Designing a minibinder against a Limnohabitans thioredoxin domain-containing protein

The target is a thioredoxin domain-containing protein from Limnohabitans.

Target sequence: MTDHLTHGPLHIACLCAEWCVICRSYAPLFQQMAAETPDHAWHWIDIEDHEDALPGIDIETFPTIVILDHQGLFCFAGTVEPRPDMLKRLVQSAQTGHLQLSPADAAPWMPVKTLLGLR

Starting binder sequence: DDYEFKYYGEEDGIYFRVYRRRDRRGRRGRVLIEFYDANGRLRAKLLLDRPTFREIRRERRRVIRLLR

Every structure and binding outcome described here is predicted by computation rather than measured.

The first trial makes Phe53Tyr in the binder's helix, where the phenylalanine rests against the target's Ile47 and Ile59. The design ranks about the same, so the starting sequence remains the current lead. The tyrosine keeps the Ile47 contact, loses Ile59 and forms a hydrogen bond to the target's Glu48, perhaps a roughly even trade.

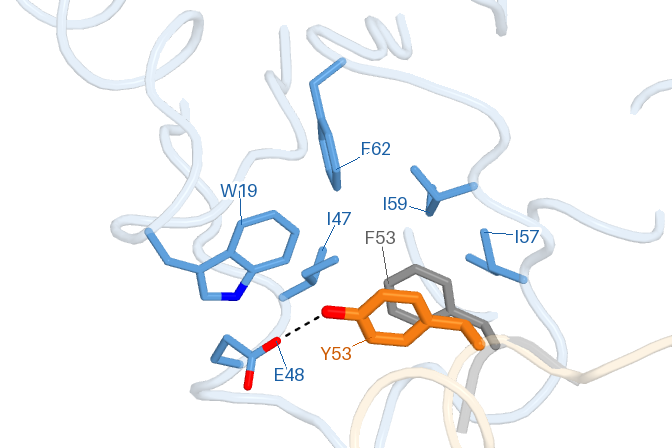
Phe53Tyr, with the old side chain in gray, the new one in orange, and target residues including Ile47, Glu48 and Ile59 in blue. Throughout, dashed lines are the polar contacts of just the one model drawn; the description keeps to bonds found in a majority of the models.

Arg22Leu replaces a binder loop arginine that forms salt bridges with the target's Asp58 and Glu60. Predicted binding is essentially unchanged, and the mutation is not kept. Leucine makes no lasting contact with the target, which suggests that these bridges add little, as is common for charge pairs exposed to water.

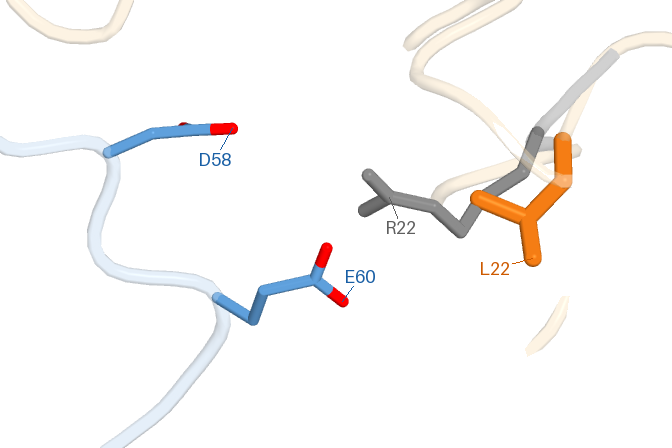
Arg22Leu beside the target's Asp58 and Glu60.

Next comes Lys6Leu + Glu10Asp + Glu11Leu + Phe53Tyr. On the binder's first strand, Lys6 pairs with the target's Glu60 and has a backbone hydrogen bond with Thr61. Binder Glu10 bonds backbone to backbone with the target's Trp19 and holds Arg24 by a salt bridge and a hydrogen bond. Binder Glu11 only grazes Trp19, while Phe53 lies against the two target isoleucines.

The combination is predicted to strengthen binding and becomes the current lead. Leu6 keeps the bond to Thr61 and now packs against it, Asp10 retains the Trp19 bond and Arg24 salt bridge, Leu11 has no stable partner, and Tyr53 touches both isoleucines. Several salt bridges disappear, so better packing may outweigh lost charge pairs, but no single mutation can take the credit.

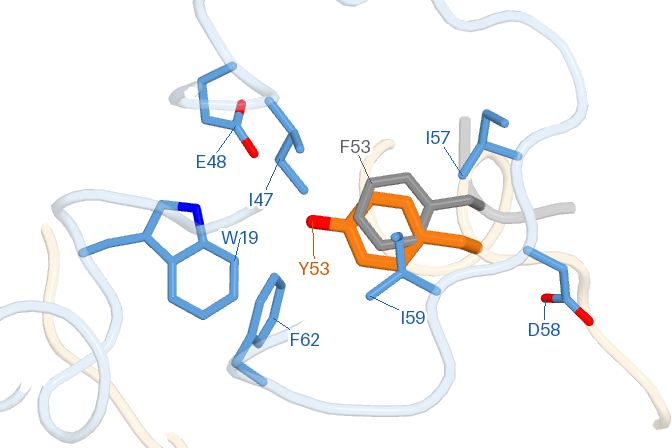
Phe53Tyr among target residues including Ile47, Asp58 and Ile59.

Asp10Phe puts an aromatic ring at the binder strand position that holds the target's Trp19 backbone and Arg24. It ranks far lower, and the binder can no longer be placed reliably on the target. Phenylalanine cannot pair with arginine, and its bulk may also disturb the backbone bond.

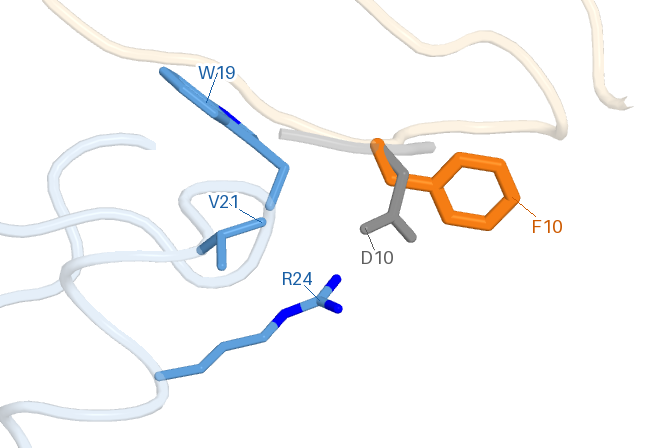
Asp10Phe with the target's Trp19, Val21 and Arg24.

Arg50Ala trims a binder loop residue that has no persistent contact with the target. This design ranks higher and is carried forward. Alanine makes no steady contact either, but the binder's nearby Tyr53 gains packing and a backbone hydrogen bond with the target's Asp58. The benefit is probably indirect, with the altered loop letting the helix settle differently.

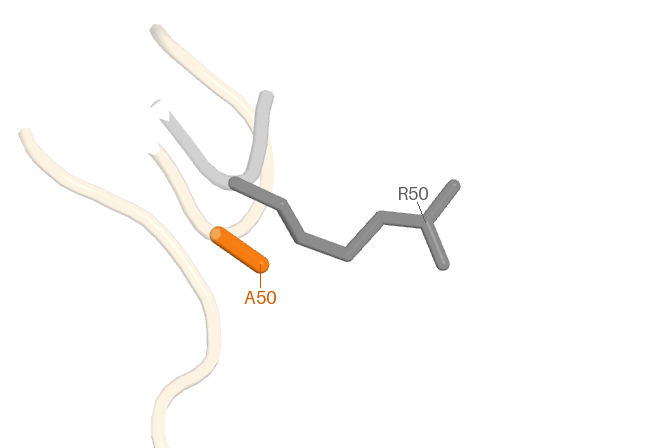
Arg50Ala, with no target residue near enough to be drawn.

Asp10Trp + Tyr53Met changes both strand and helix. The binder's Asp10 holds the target's Trp19 and Arg24, while its Tyr53 now lies against the target's Ile47, Asp58 and Ile59 and has hydrogen bonds with Glu48 and Asp58. The pair is predicted to bind much worse, and no dependable complex emerges. Losing the Arg24 salt bridge is a plausible cause, though this trial cannot separate the two mutations.

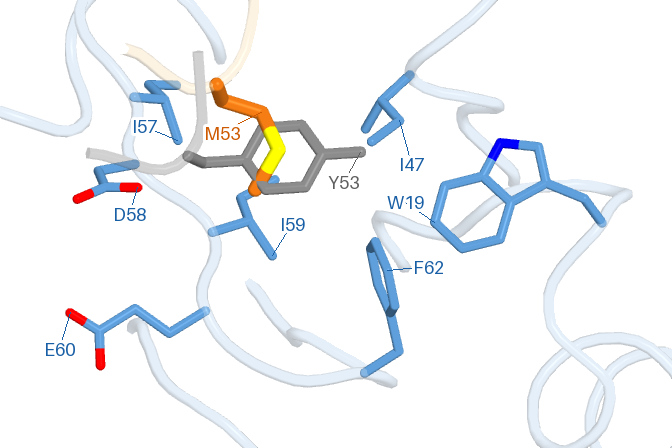
Tyr53Met near target residues including Ile47, Ile59 and Phe62.

Tyr7Trp enlarges a ring on the binder's first strand that nestles against the target's Trp19, Thr61 and Phe62. Predicted binding weakens sharply, leaving the binder's position uncertain. The larger indole may simply not fit the space among these residues.

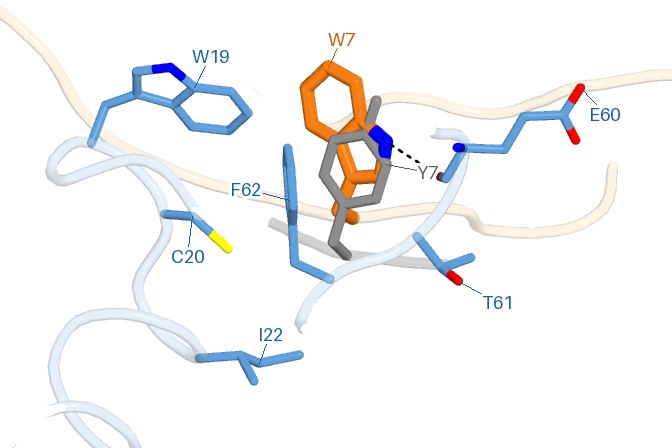
Tyr7Trp with surrounding target residues, including Trp19, Thr61 and Phe62.

Leu6Ala shortens the neighboring binder residue, which meets the target's Thr61 through both packing and a backbone hydrogen bond. The result ranks far below the current lead. The hydrogen bond survives, but the packing goes, as do the links from binder Arg20 to target Glu60 and from binder Tyr53 to target Asp58. A longer side chain here may help seat the binder along this whole target loop.

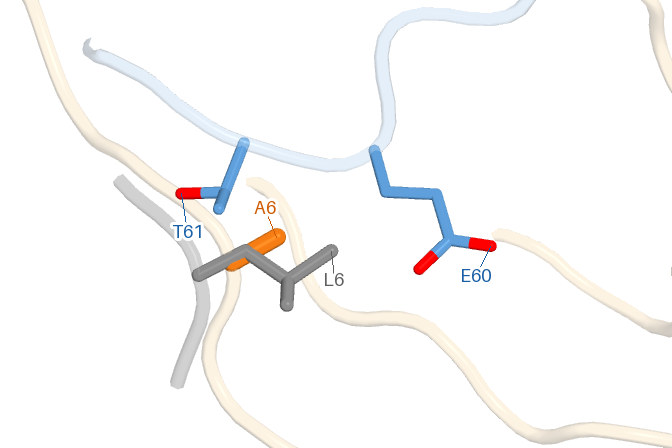
Leu6Ala next to the target's Glu60 and Thr61.

In the binder's helix, Arg57His replaces an arginine that leans on the target's Glu51. The mutation is predicted to weaken binding. Histidine forms hydrogen bonds with the target's Glu48 and Glu51, yet binder Tyr53 loses its hold on Asp58. A short, mostly neutral side chain probably suits this acidic patch less well and may shift the helix.

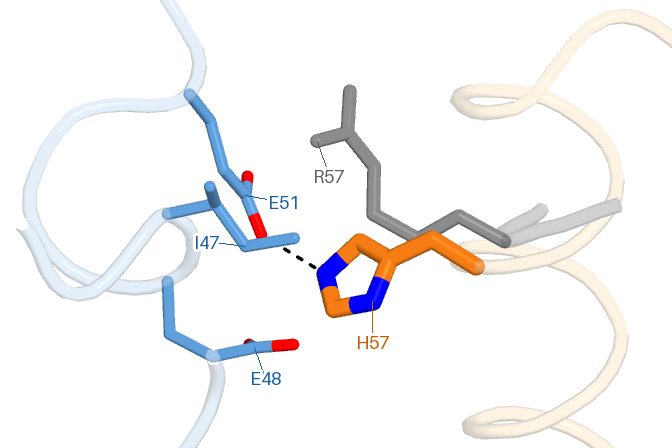
Arg57His facing the target's Ile47, Glu48 and Glu51.

Asp10Val + Tyr53Arg exchanges the binder aspartate paired with the target's Arg24 and the tyrosine lying on the target's Ile47, Asp58 and Ile59. This variant ranks much lower, with no trustworthy binding arrangement. Either change could be responsible, since valine cannot form the salt bridge and arginine brings a charge against two isoleucines.

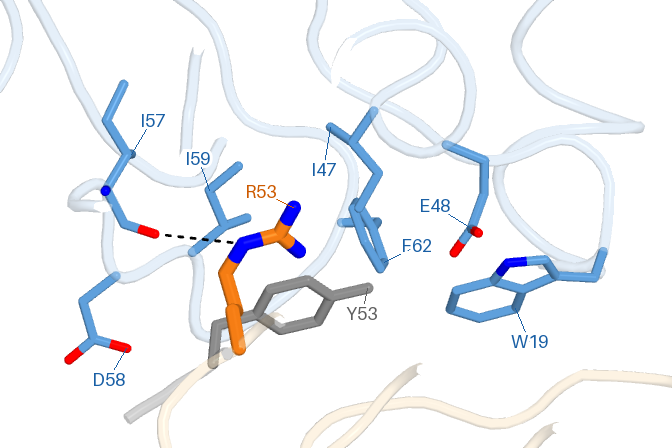
Tyr53Arg amid target residues including Ile47, Glu48, Asp58 and Ile59.

Leu6His + Arg60Glu alters the binder's strand contact with target Thr61, along with a helix arginine that rests on the target's Trp19 and pairs with Glu48. Binding is predicted to be far weaker, and the model finds no convincing placement. Repulsion between the new glutamate and Glu48 seems likely, although the histidine may contribute too.

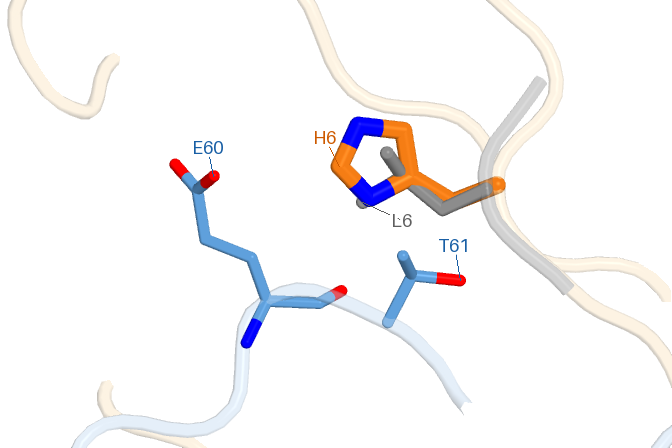
Leu6His alongside the target's Glu60 and Thr61.

Tyr7Phe removes only the hydroxyl from the binder ring that sits against the target's Trp19, Thr61 and Phe62. The design falls far down the ranking and lacks a well-defined bound position. Taken with the tryptophan result, this suggests that both the size and the polar tip of tyrosine matter. Its modelled contacts with the target are all packing, however, and do not explain the need for the hydroxyl.

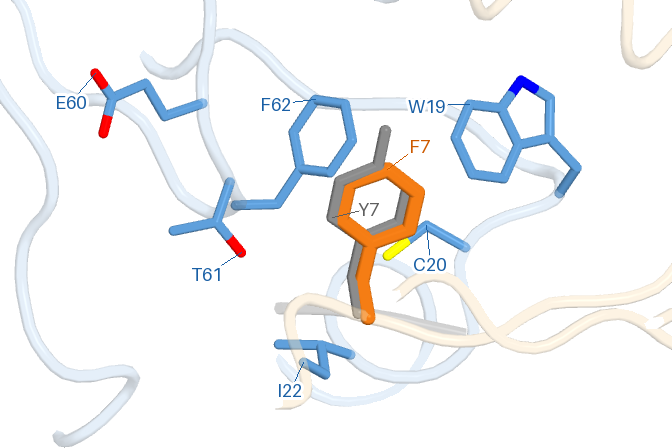
Tyr7Phe among target residues including Trp19, Thr61 and Phe62.

Tyr53Leu + Arg54Tyr changes adjacent residues of the binder's helix. The first covers the target's Ile47, Asp58 and Ile59, whereas the second just brushes Pro55 and Gly56. Together they are predicted to weaken binding greatly, and no reliable complex is obtained. Leucine lacks the reach and hydroxyl of tyrosine, but the new ring next door could also interfere.

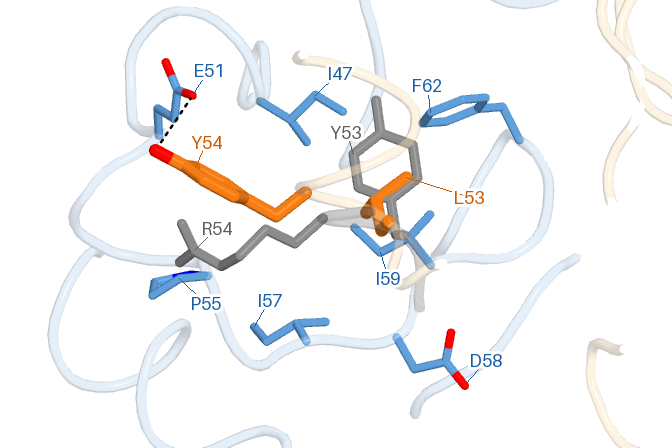
Tyr53Leu + Arg54Tyr with target residues including Ile47, Glu51, Pro55 and Ile59.

On the binder's second strand, Phe16Leu swaps out a ring that touches the target's Trp19. It ranks lower. Leucine still reaches Trp19, and contacts appear between binder Tyr7 and target Cys20 and between binder Arg57 and target Glu48. Binder Tyr53, though, comes away from Asp58 and Ile59, so the smaller side chain may let the binder tilt out of position.

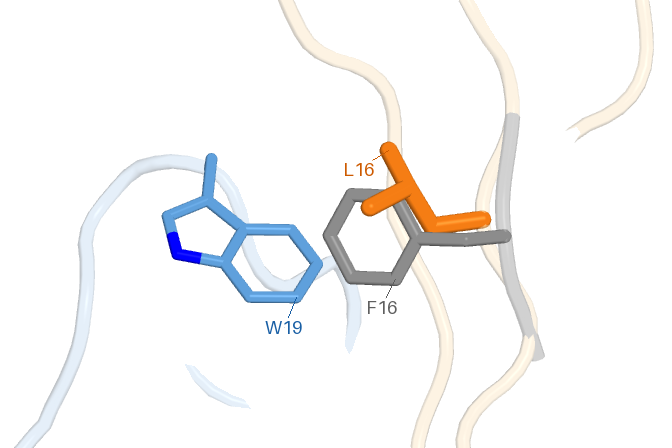
Phe16Leu against the target's Trp19.

Tyr53Met is now tried alone, removing the binder ring that spans the target's Ile47, Asp58 and Ile59 and bonds to Glu48. The design is predicted to bind worse. Methionine packs against the target's Ile59 and Phe62 without either of tyrosine's hydrogen bonds, and binder Arg57 takes over the Glu48 salt bridge from Arg60. Hydrophobic contact alone seems insufficient to replace tyrosine in this design. The milder loss also suggests that Asp10Trp added to the damage in the earlier pair.

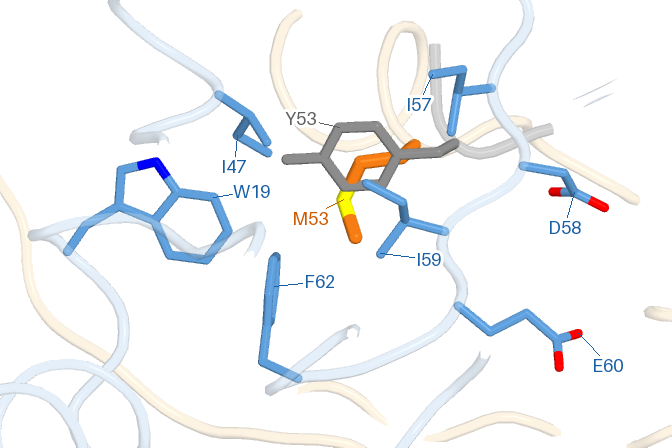
Tyr53Met with target residues including Ile47, Asp58, Ile59 and Phe62.

Tyr7Phe + Arg28Ile changes the binder tyrosine beside the target's Trp19, Thr61 and Phe62, and a loop arginine paired with the target's Asp58. The combination ranks far lower and yields no credible docked structure. Tyr7Phe did as much alone, so little can be inferred about Arg28Ile.

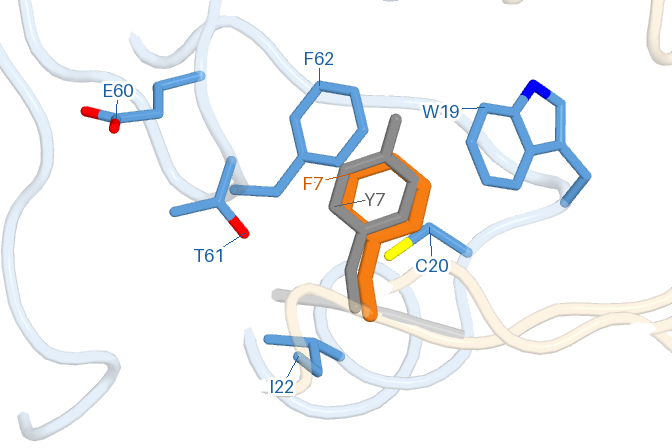
Tyr7Phe near target residues including Trp19, Cys20 and Phe62.

Val63Ile + Leu66Arg falls toward the end of the binder's helix, where neither original residue keeps contact with the target. Predicted binding improves, and this becomes the current lead. Neither new side chain engages the target steadily, so the contacts do not explain the gain. A more stable helix, or added positive charge near an acidic surface, might contribute.

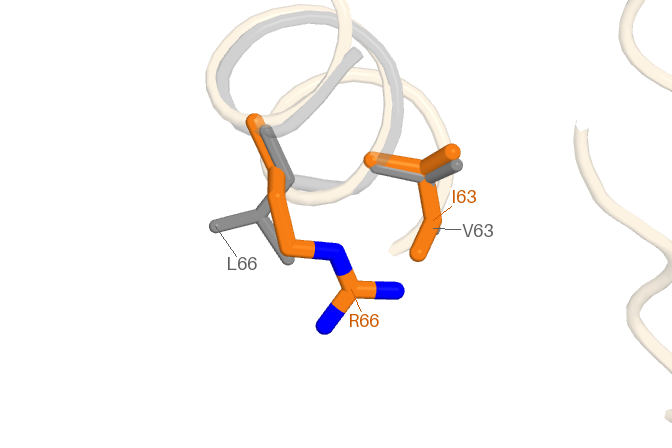
Val63Ile + Leu66Arg, with no target residue close enough to show.

Phe5Leu replaces a residue on the binder's first strand that has no regular partner on the target. The design ranks higher, and the mutation is kept. Leucine likewise makes no lasting contact, and binder Leu6 stops packing against the target's Thr61, so that packing alone is unlikely to explain the cost of Leu6Ala. The gain may reflect a subtle adjustment of the strand, but the contacts give no clear reason.

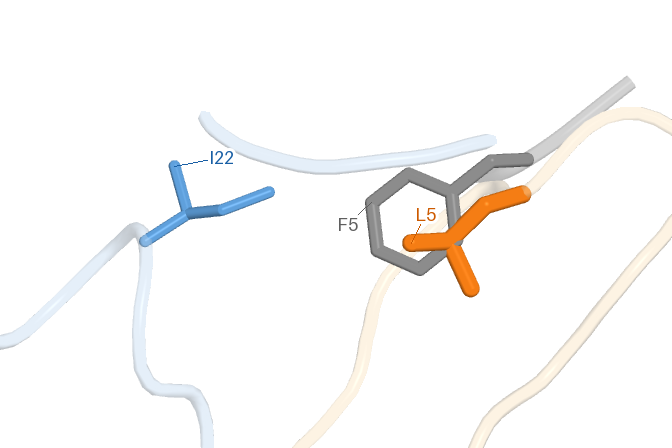
Phe5Leu near the target's Ile22.

The best design overall ranks far higher than the start and has a confidently predicted interface. It carries Phe5Leu + Lys6Leu + Glu10Asp + Glu11Leu + Arg50Ala + Phe53Tyr + Val63Ile + Leu66Arg.

Final binder sequence: DDYELLYYGDLDGIYFRVYRRRDRRGRRGRVLIEFYDANGRLRAKLLLDAPTYREIRRERRRIIRRLR

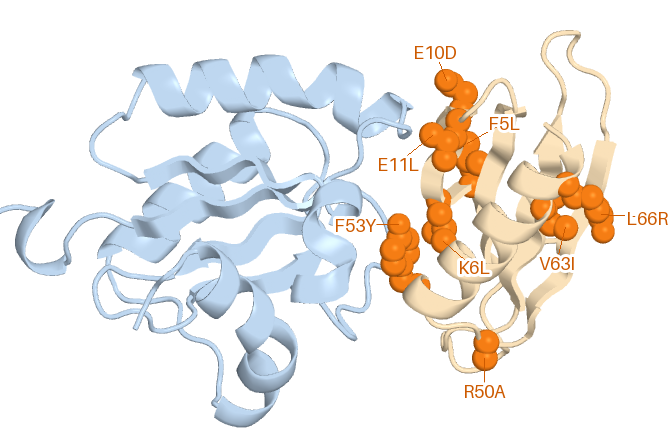
The whole final complex, with the target in pale blue, the binder in pale orange, and side chains that differ from the start as orange spheres.

The predictions favor a binder that lays a strand along the target and surrounds the target's Trp19. Binder Tyr8 and Asp10 bond backbone to backbone with the target's Val21 and Trp19, respectively, while binder Tyr7, Leu11, Phe16 and Arg60 pack around the tryptophan. The preferred binder side chains are tyrosine at position 7, an acid at 10 to meet the target's Arg24, phenylalanine over leucine at 16, and leucine over alanine at 6.

On the binder's helix, they favor Tyr53 lying across the target's Ile47, Ile59 and Phe62 and holding Asp58, a contact lost in several lower-ranking designs. Binder arginines at 57, 60 and 61 complement the target's Glu48 and Glu51. The loop salt bridges of binder Arg22 appear dispensable, at least in the starting design, and gains can come from positions without direct contact, such as 5 and 50.

The changes to avoid, by these predictions, are replacing binder Tyr7 even with another aromatic, putting a hydrophobic residue at 10, cutting back the side chains at 6, 16 or 57, giving up the ring at 53 and, less certainly, placing an acid opposite the target's Glu48.